Target, bacterial small ribosomal subunit protein bS16: MAVRIRLARFGAKKKPFYRVVVAESFFPRDGRFLDVVGTYDPRDKEKGLNLNLESIHQWVNRGAELTDTVRRIVKKAETSVRAEQ

Starting binder, a 121-residue nanobody (VHH): QVQLQESGGGLVQAGGSLRLSCAASGRISSINMMGWYRQAPGKERELVATIMSGGSTNYADSVRGRFTIARDNAKNTVYLQMNSLNPEDTAVYYCNAVIRLVGERGYEDYWGQGTQVTVSS

In silico complex, binder last:
Amino acid sequence: MAVRIRLARFGAKKKPFYRVVVAESFFPRDGRFLDVVGTYDPRDKEKGLNLNLESIHQWVNRGAELTDTVRRIVKKAETSVRAEQ
Amino acid sequence: QVQLQESGGGLVQAGGSLRLSCAASGRISSINMMGWYRQAPGKERELVATIMSGGSTNYADSVRGRFTIARDNAKNTVYLQMNSLNPEDTAVYYCNAVIRLVGERGYEDYWGQGTQVTVSS
Repeated sequence: MAVRIRLARFGAKKKPFYRVVVAESFFPRDGRFLDVVGTYDPRDKEKGLNLNLESIHQWVNRGAELTDTVRRIVKKAETSVRAEQ
Repeated sequence: QVQLQESGGGLVQAGGSLRLSCAASGRISSINMMGWYRQAPGKERELVATIMSGGSTNYADSVRGRFTIARDNAKNTVYLQMNSLNPEDTAVYYCNAVIRLVGERGYEDYWGQGTQVTVSS
């Protein structure tokens, strides 16, 4: 029904690593997703956030909704890009 | 069906280098992310490095600056150049790829069988 951009936990229990995935909202447990648009390692404050912002914006333009957590990290990534310019 | 074939593991002395390769084959429509994970005895599998189709990379802190991930999209192959190896790098290294098959709408994870890397002192 709805397409969402959300975090998916992937990796070891003691060393969490997240993918930023585009998925249909009804069946997240079956492991299928439409796209992977980034990674997020909350333990690496300097290089832990890698987003394909262009791809994310294209999915949002097609009606995908961001979860609250993804909205926050996208805003953080967008702010960092502006600061570098 | 998809097969991930790893190669390049083996025994090496501390300070040495190895280059791992992993080729994906099968009815593949698209490969998004490829990467390497490792599992040492008694530990959980952990991320080593990932590379997106657009070339963006991510590394675990323990390997940053020593390991380099690269991919050849024409060959559906990912590489891991491992330099300055130490005994703590000893583990089974697993290839991972996020693949969409011909005829499918979405991506799924696929894993290789793993290749042993042993670093002696």

The site is a face of the target's sheet and the adjoining loops. It includes a strand running through target L34, D35 and V36, the aromatics F10, F17 and F33, and charged residues such as R19, E24, R32 and D44. The nanobody meets it with all three CDRs and part of its framework. Numbering is sequential along each chain and follows no antibody scheme.

All structures and binding outcomes here are predictions drawn from modelled interfaces, and none is measured. Each variant is built on the reference, the best design so far, and compared with it. The starting binder is the first reference.

M33→K/R105→W edits two loops. In CDR1, M33 lightly brushes target R19, V36 and T39, and in CDR3, R105 forms a salt bridge with target E24. Carrying both edits, the binder is predicted to bind far worse, and the model finds no reliable pose. A lysine beside target R19 and the loss of the salt bridge are both plausible causes, but this variant cannot separate them.

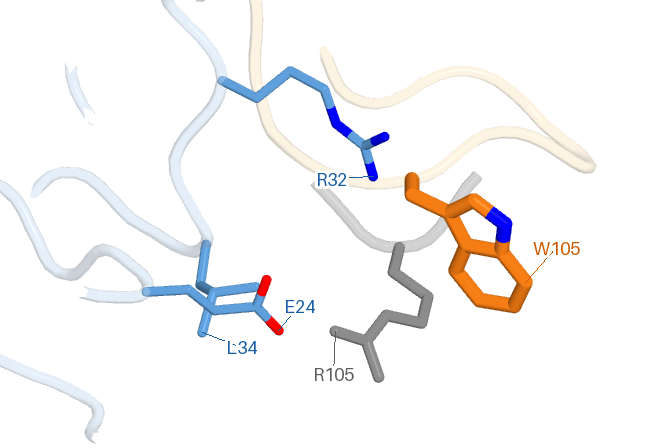
R105→W overlaid on the reference pose near target E24, R32 and L34, with the old side chain gray, the new one orange and target residues blue. These views use one predicted model apiece and draw its polar contacts as dashes; some don't hold up in repeat predictions, and the text doesn't count them.

D109→Y replaces a CDR3 aspartate that rests on target F10 and forms a salt bridge with target R19. Predicted affinity falls sharply, and the complex has no trustworthy arrangement. The ring is probably too bulky for the space beside the arginine.

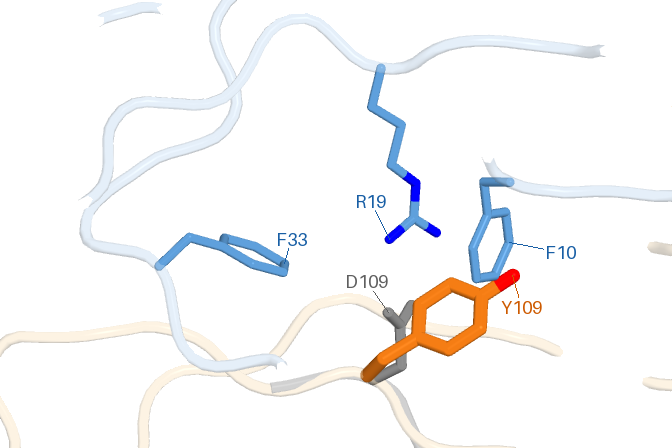
D109→Y overlaid on the reference pose, with target F10, R19 and F33.

N32→I/D109→W changes the same aspartate along with N32 in CDR1, which lies against target V36 and hydrogen-bonds to its backbone and to target D35. The model says the pair greatly weakens the interface, leaving no dependable pose. Both edits put hydrophobic groups where polar ones had partners, so either could be responsible.

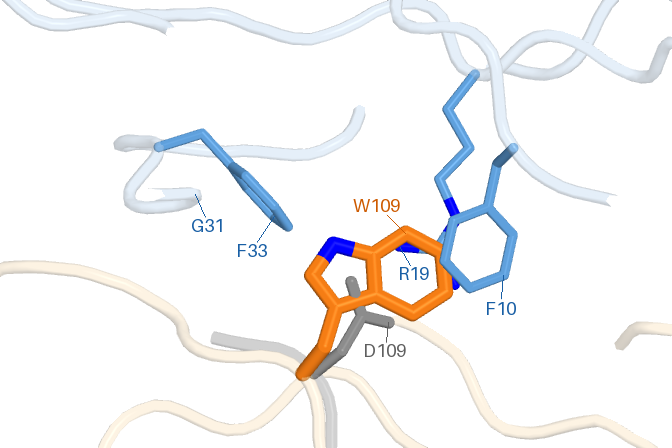
D109→W overlaid on the reference pose, with target F10, R19, G31 and F33.

Y107→A trims a CDR3 tyrosine that lies along target F33, L34 and D35 and pairs backbone to backbone with F33. For predicted binding, the edit is harmful. Alanine keeps the backbone hydrogen bond but loses the packing, with small contact shifts elsewhere. A methyl group probably offers this strand too little in the way of either surface or polar contact.

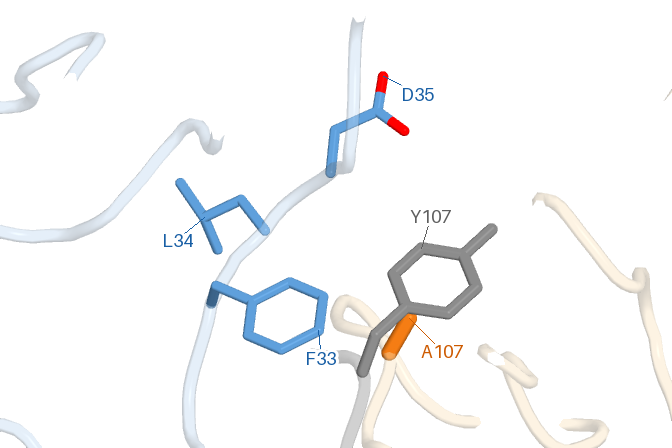
Y107→A beside target F33, L34 and D35.

N32→L alone replaces the asparagine that hydrogen-bonds to target D35 and the V36 backbone. Bearing this substitution, the binder is expected to bind much less strongly, and it cannot be placed with confidence. Leucine is close to asparagine in size, which points to the missing amide as the cause.

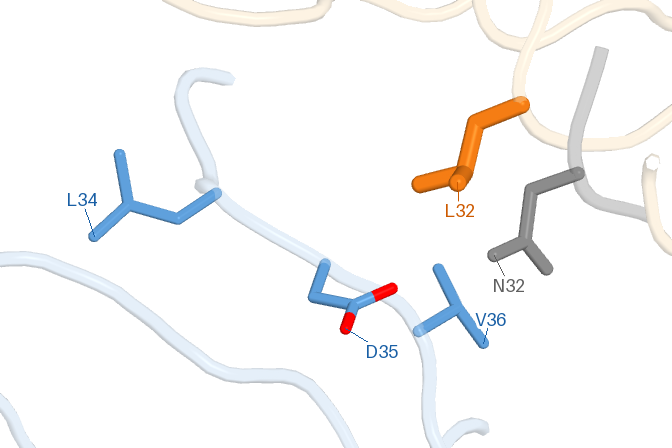
N32→L with target L34, D35 and V36.

S56→N alters a CDR2 serine that only grazes target N50. The variant is about unchanged in predicted binding, and the reference stays. The asparagine grazes target L51 instead, while binder M52 picks up packing on target V37 and G38. Position 56 seems too peripheral for this swap to matter.

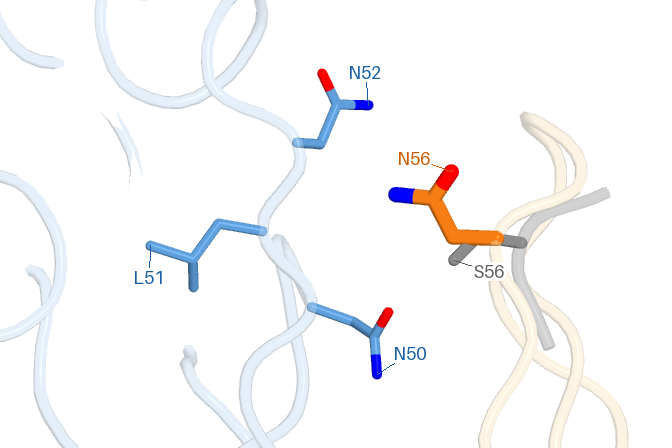
S56→N near target N50, L51 and N52.

G106→L/D109→S pairs two CDR3 edits. G106 has faint contact with target R32, F33 and L34, and D109 holds the salt bridge to target R19. Computed affinity is essentially unaltered, so neither edit is kept. Leucine packs on all three of those neighbours, and serine hydrogen-bonds to target R19. A small polar group may be enough at 109, although a gain at one position could be hiding a loss at the other.

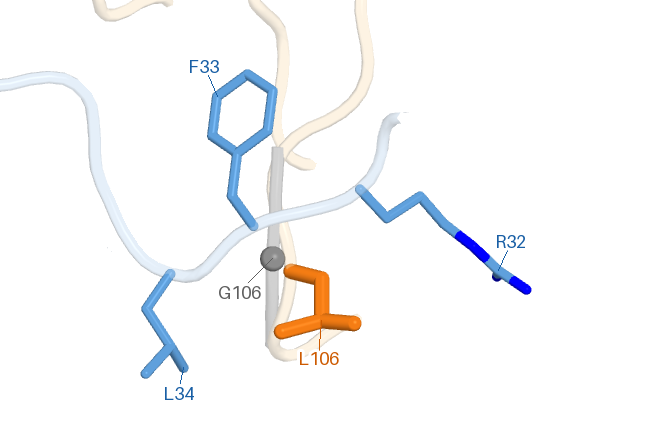
G106→L against target R32, F33 and L34.

T57→Y enlarges a CDR2 residue at the fringe of target N50. The model says the interface stays about as strong, and the edit is dropped. Tyrosine makes the same marginal contact, so its ring probably points away from the target.

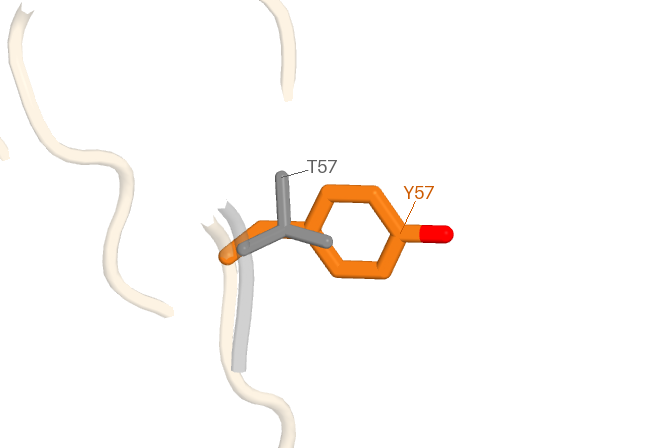
T57→Y, with no target residue close enough to be drawn.

N96→Y replaces an asparagine at the base of CDR3 that hydrogen-bonds to target R19. For predicted binding, this is very harmful, and no convincing pose emerges. As at 109, a large ring likely crowds the space around the arginine.

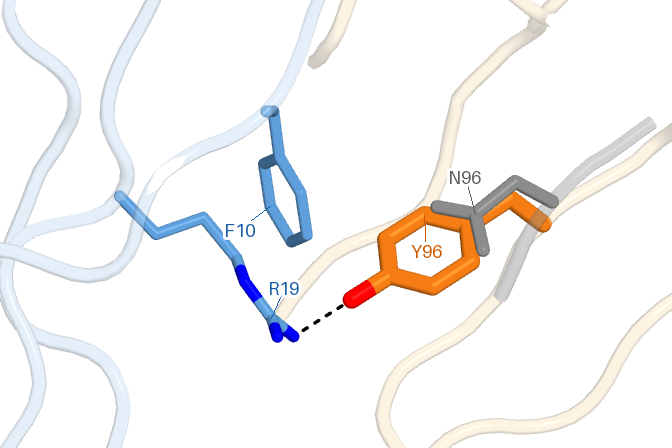
N96→Y near target F10 and R19.

N32→H offers a different polar side chain in place of the amide that bonds to target D35 and V36. With it, the binder is predicted to bind far less strongly, again without a settled pose. Polarity alone appears insufficient, and the site may need asparagine's particular shape and hydrogen-bond geometry.

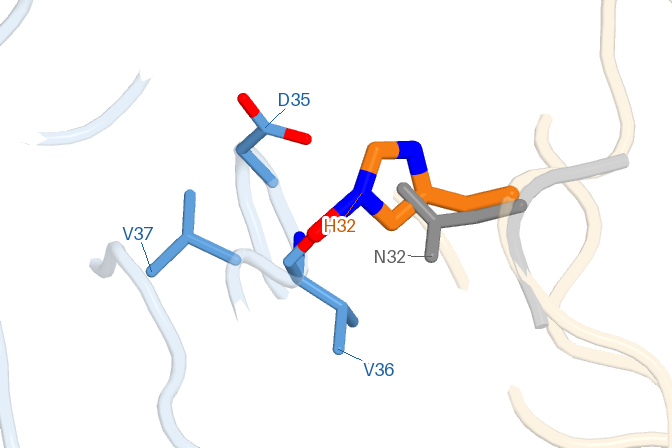
N32→H with target D35, V36 and V37.

N58→Y changes a CDR2 residue whose only contact is packing on target F17. The binder is improved in predicted binding, and this variant becomes the reference. Tyrosine keeps target F17, reaches across to D41, D44, K47 and G48, and hydrogen-bonds to both aspartates. The gain likely comes from a ring long enough to span the gap, tipped with a hydroxyl that suits the acidic loop.

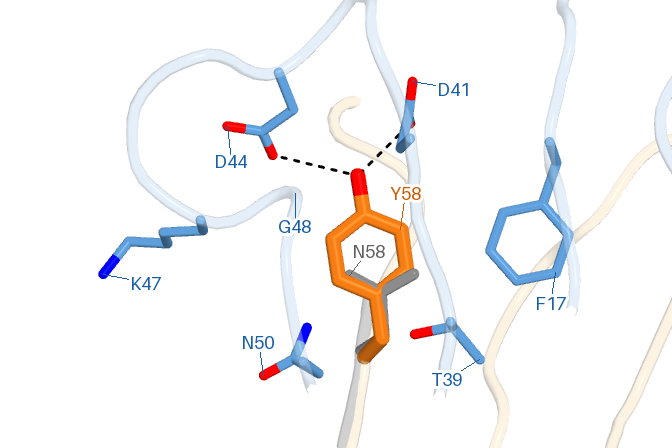
N58→Y among target F17, T39, D41, D44, K47, G48 and N50.

S56→D/Y58→G edits the serine near target N50 and the tyrosine that spans target F17 and the acidic loop. Predicted affinity is compromised. D56 makes no lasting contact, and G58 only skims target N50. Losing the tyrosine's contacts is the likelier cause, though the added charge is not tested alone.

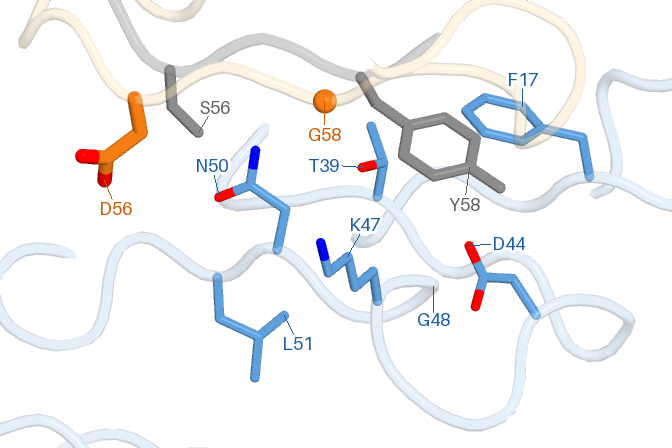
S56→D/Y58→G with target F17, D44, K47, G48 and N50.

G106→E adds a side chain where glycine has just a light touch on target F33. The model says this strengthens the interface, and the variant, with Y58 and E106, is the new reference. Glutamate packs on target R32 and F33, though it also comes near the like charge of target E24. Added packing and an acid beside target R32 probably outweigh that repulsion.

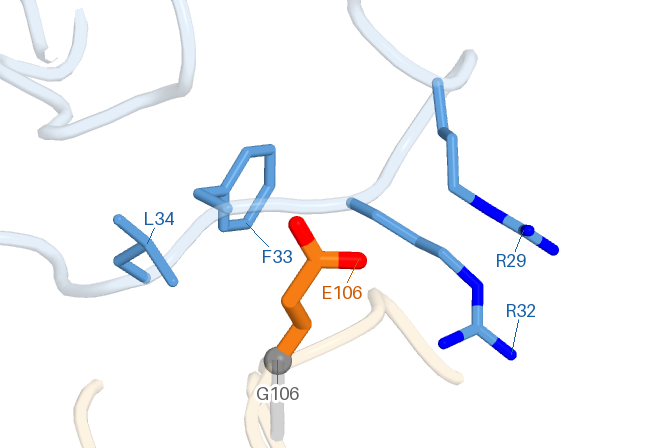
G106→E with target R29, R32, F33 and L34.

S56→G removes the side chain that grazes target N50. For predicted binding, the edit is inconsequential, and it is not kept. Glycine has no stable contact, and binder V98 and Y107 lose their packing on target F33 at no evident cost. This fits a minor role for position 56.

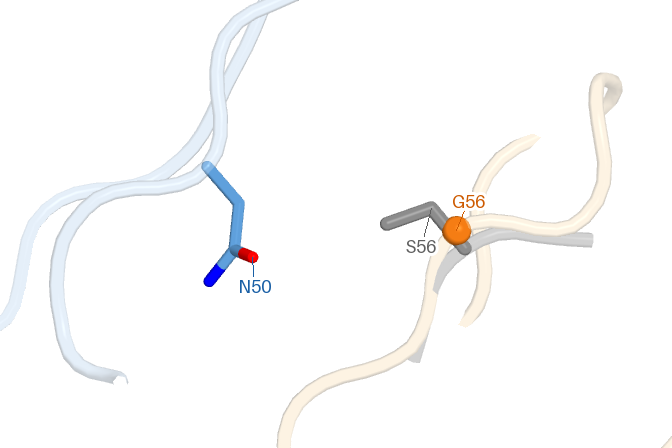
S56→G near target N50.

Y107→Q replaces the ring lying along target F33, L34 and D35 with a flexible amide. The binder is expected to bind less strongly. Glutamine keeps the backbone pairing and some packing, and even adds a hydrogen bond to the target L34 backbone. It loses target D35, while binder N32 loses its packing on target V36. These mixed changes do not clearly explain the drop.

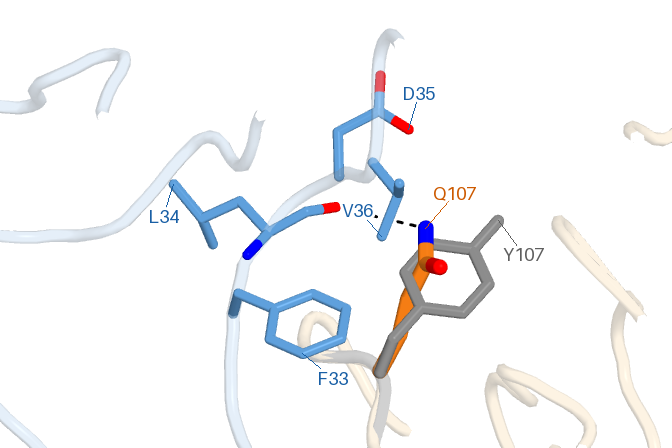
Y107→Q along target F33, L34, D35 and V36.

D109→N neutralizes the aspartate between target F10 and R19 while preserving its shape. Predicted binding is about unchanged, and the reference keeps D109. Asparagine hydrogen-bonds to target R19 and packs on F10 and F33. Together with the serine result, this suggests that a compact polar partner for the arginine matters more than the charge.

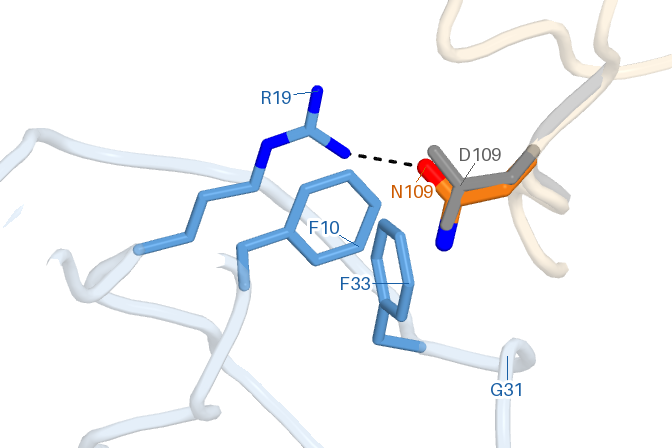
D109→N with target F10, R19, G31 and F33.

E106→D shortens the acid that packs on target R32 and F33 and sits near target E24. Computed affinity is about the same, so E106 stays. Aspartate retains the packing and is no longer close to target E24. Either acid appears to serve here.

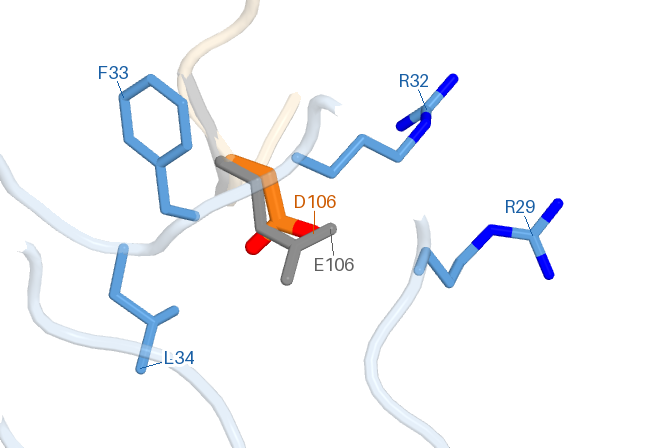
E106→D with target R29, R32, F33 and L34.

Y107→S/E108→Q changes adjacent CDR3 residues. Y107 covers target F33, L34 and D35, and in this reference E108 packs on target R32 and forms a salt bridge with it. The model says the pair strengthens the interface, and the variant becomes the reference. S107 now pairs backbone to backbone with both target F33 and L34, and makes a further hydrogen bond to the L34 backbone. Q108 is left with a glancing contact on target F33.

Farther off, binder N32 gains hydrogen bonds to target N52 and S55, while framework E44 lets go of target A12 and K13. The binder seems to settle into a shifted position with closer strand pairing. Neither edit is tested alone, so the credit belongs to the pair.

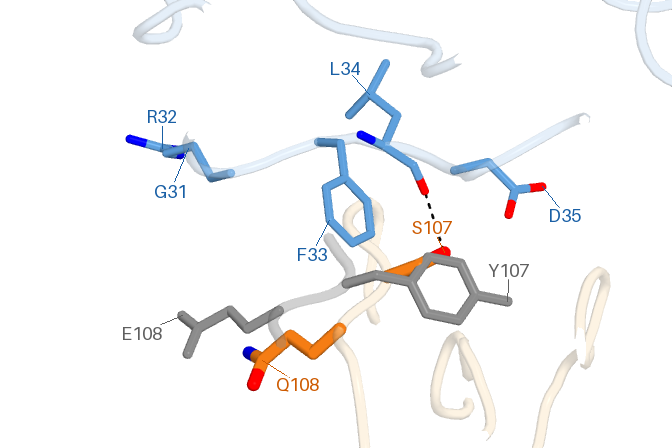
Y107→S/E108→Q along target G31, R32, F33, L34 and D35.

D109→Q puts a longer, neutral side chain in place of the aspartate salt-bridged to target R19. For predicted binding, this is very harmful, and the pose becomes unreliable. Glutamine is only a methylene longer than the tolerated asparagine, which suggests a tight limit on length, though the two are tested on different references.

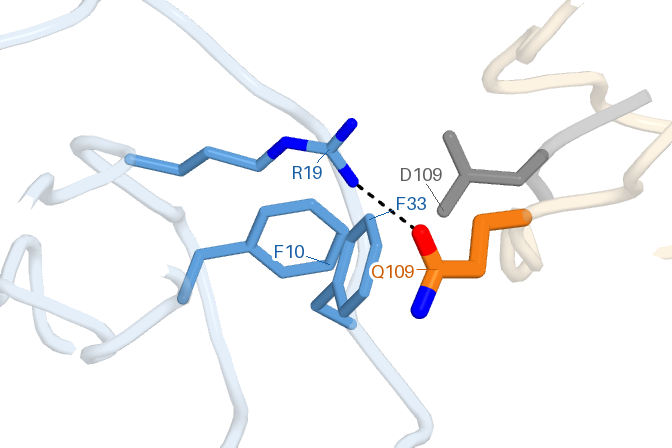
D109→Q with target F10, R19 and F33.

The best design overall carries N58→Y/G106→E/Y107→S/E108→Q and is predicted to bind far better than the start, with a confidently modelled interface.

Final binder: QVQLQESGGGLVQAGGSLRLSCAASGRISSINMMGWYRQAPGKERELVATIMSGGSTYYADSVRGRFTIARDNAKNTVYLQMNSLNPEDTAVYYCNAVIRLVGERESQDYWGQGTQVTVSS

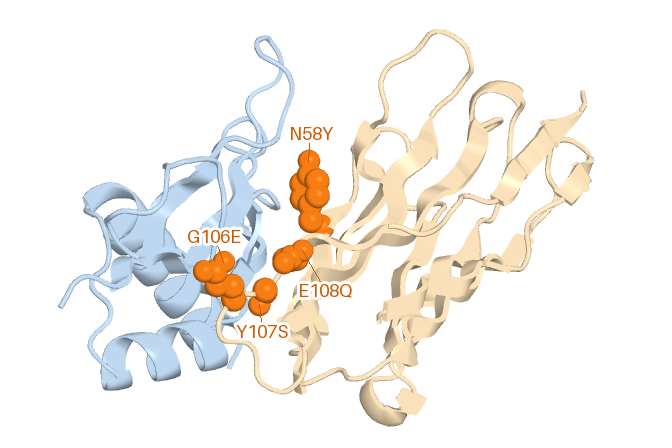
The final complex, with the target pale blue, the binder pale orange and side chains that differ from the start as orange spheres.

Against this target, the predictions favor a CDR3 that pairs with the backbone of target F33 and L34, with charges matched nearby. In the final model, binder R105 bridges to target E24, and E106 bridges to target R32. Aspartate does about as well at 106 where tested. Serine at 107 is favored together with glutamine at 108, whereas alanine or glutamine alone at 107 does worse than tyrosine.

In CDR2, the predictions favor tyrosine at 58, packed on target F17 and hydrogen-bonded to target D41. Positions 56 and 57 tolerate the single edits tried but gain nothing from them.

The least forgiving positions are small and polar. The models favor asparagine at 32 for target D35 and the V36 backbone, and disfavor leucine and histidine there. Target R19 is best served by a short polar residue at 109, such as aspartate or asparagine. The edits to avoid around that arginine are glutamine or an aromatic ring at 109, and tyrosine in place of N96.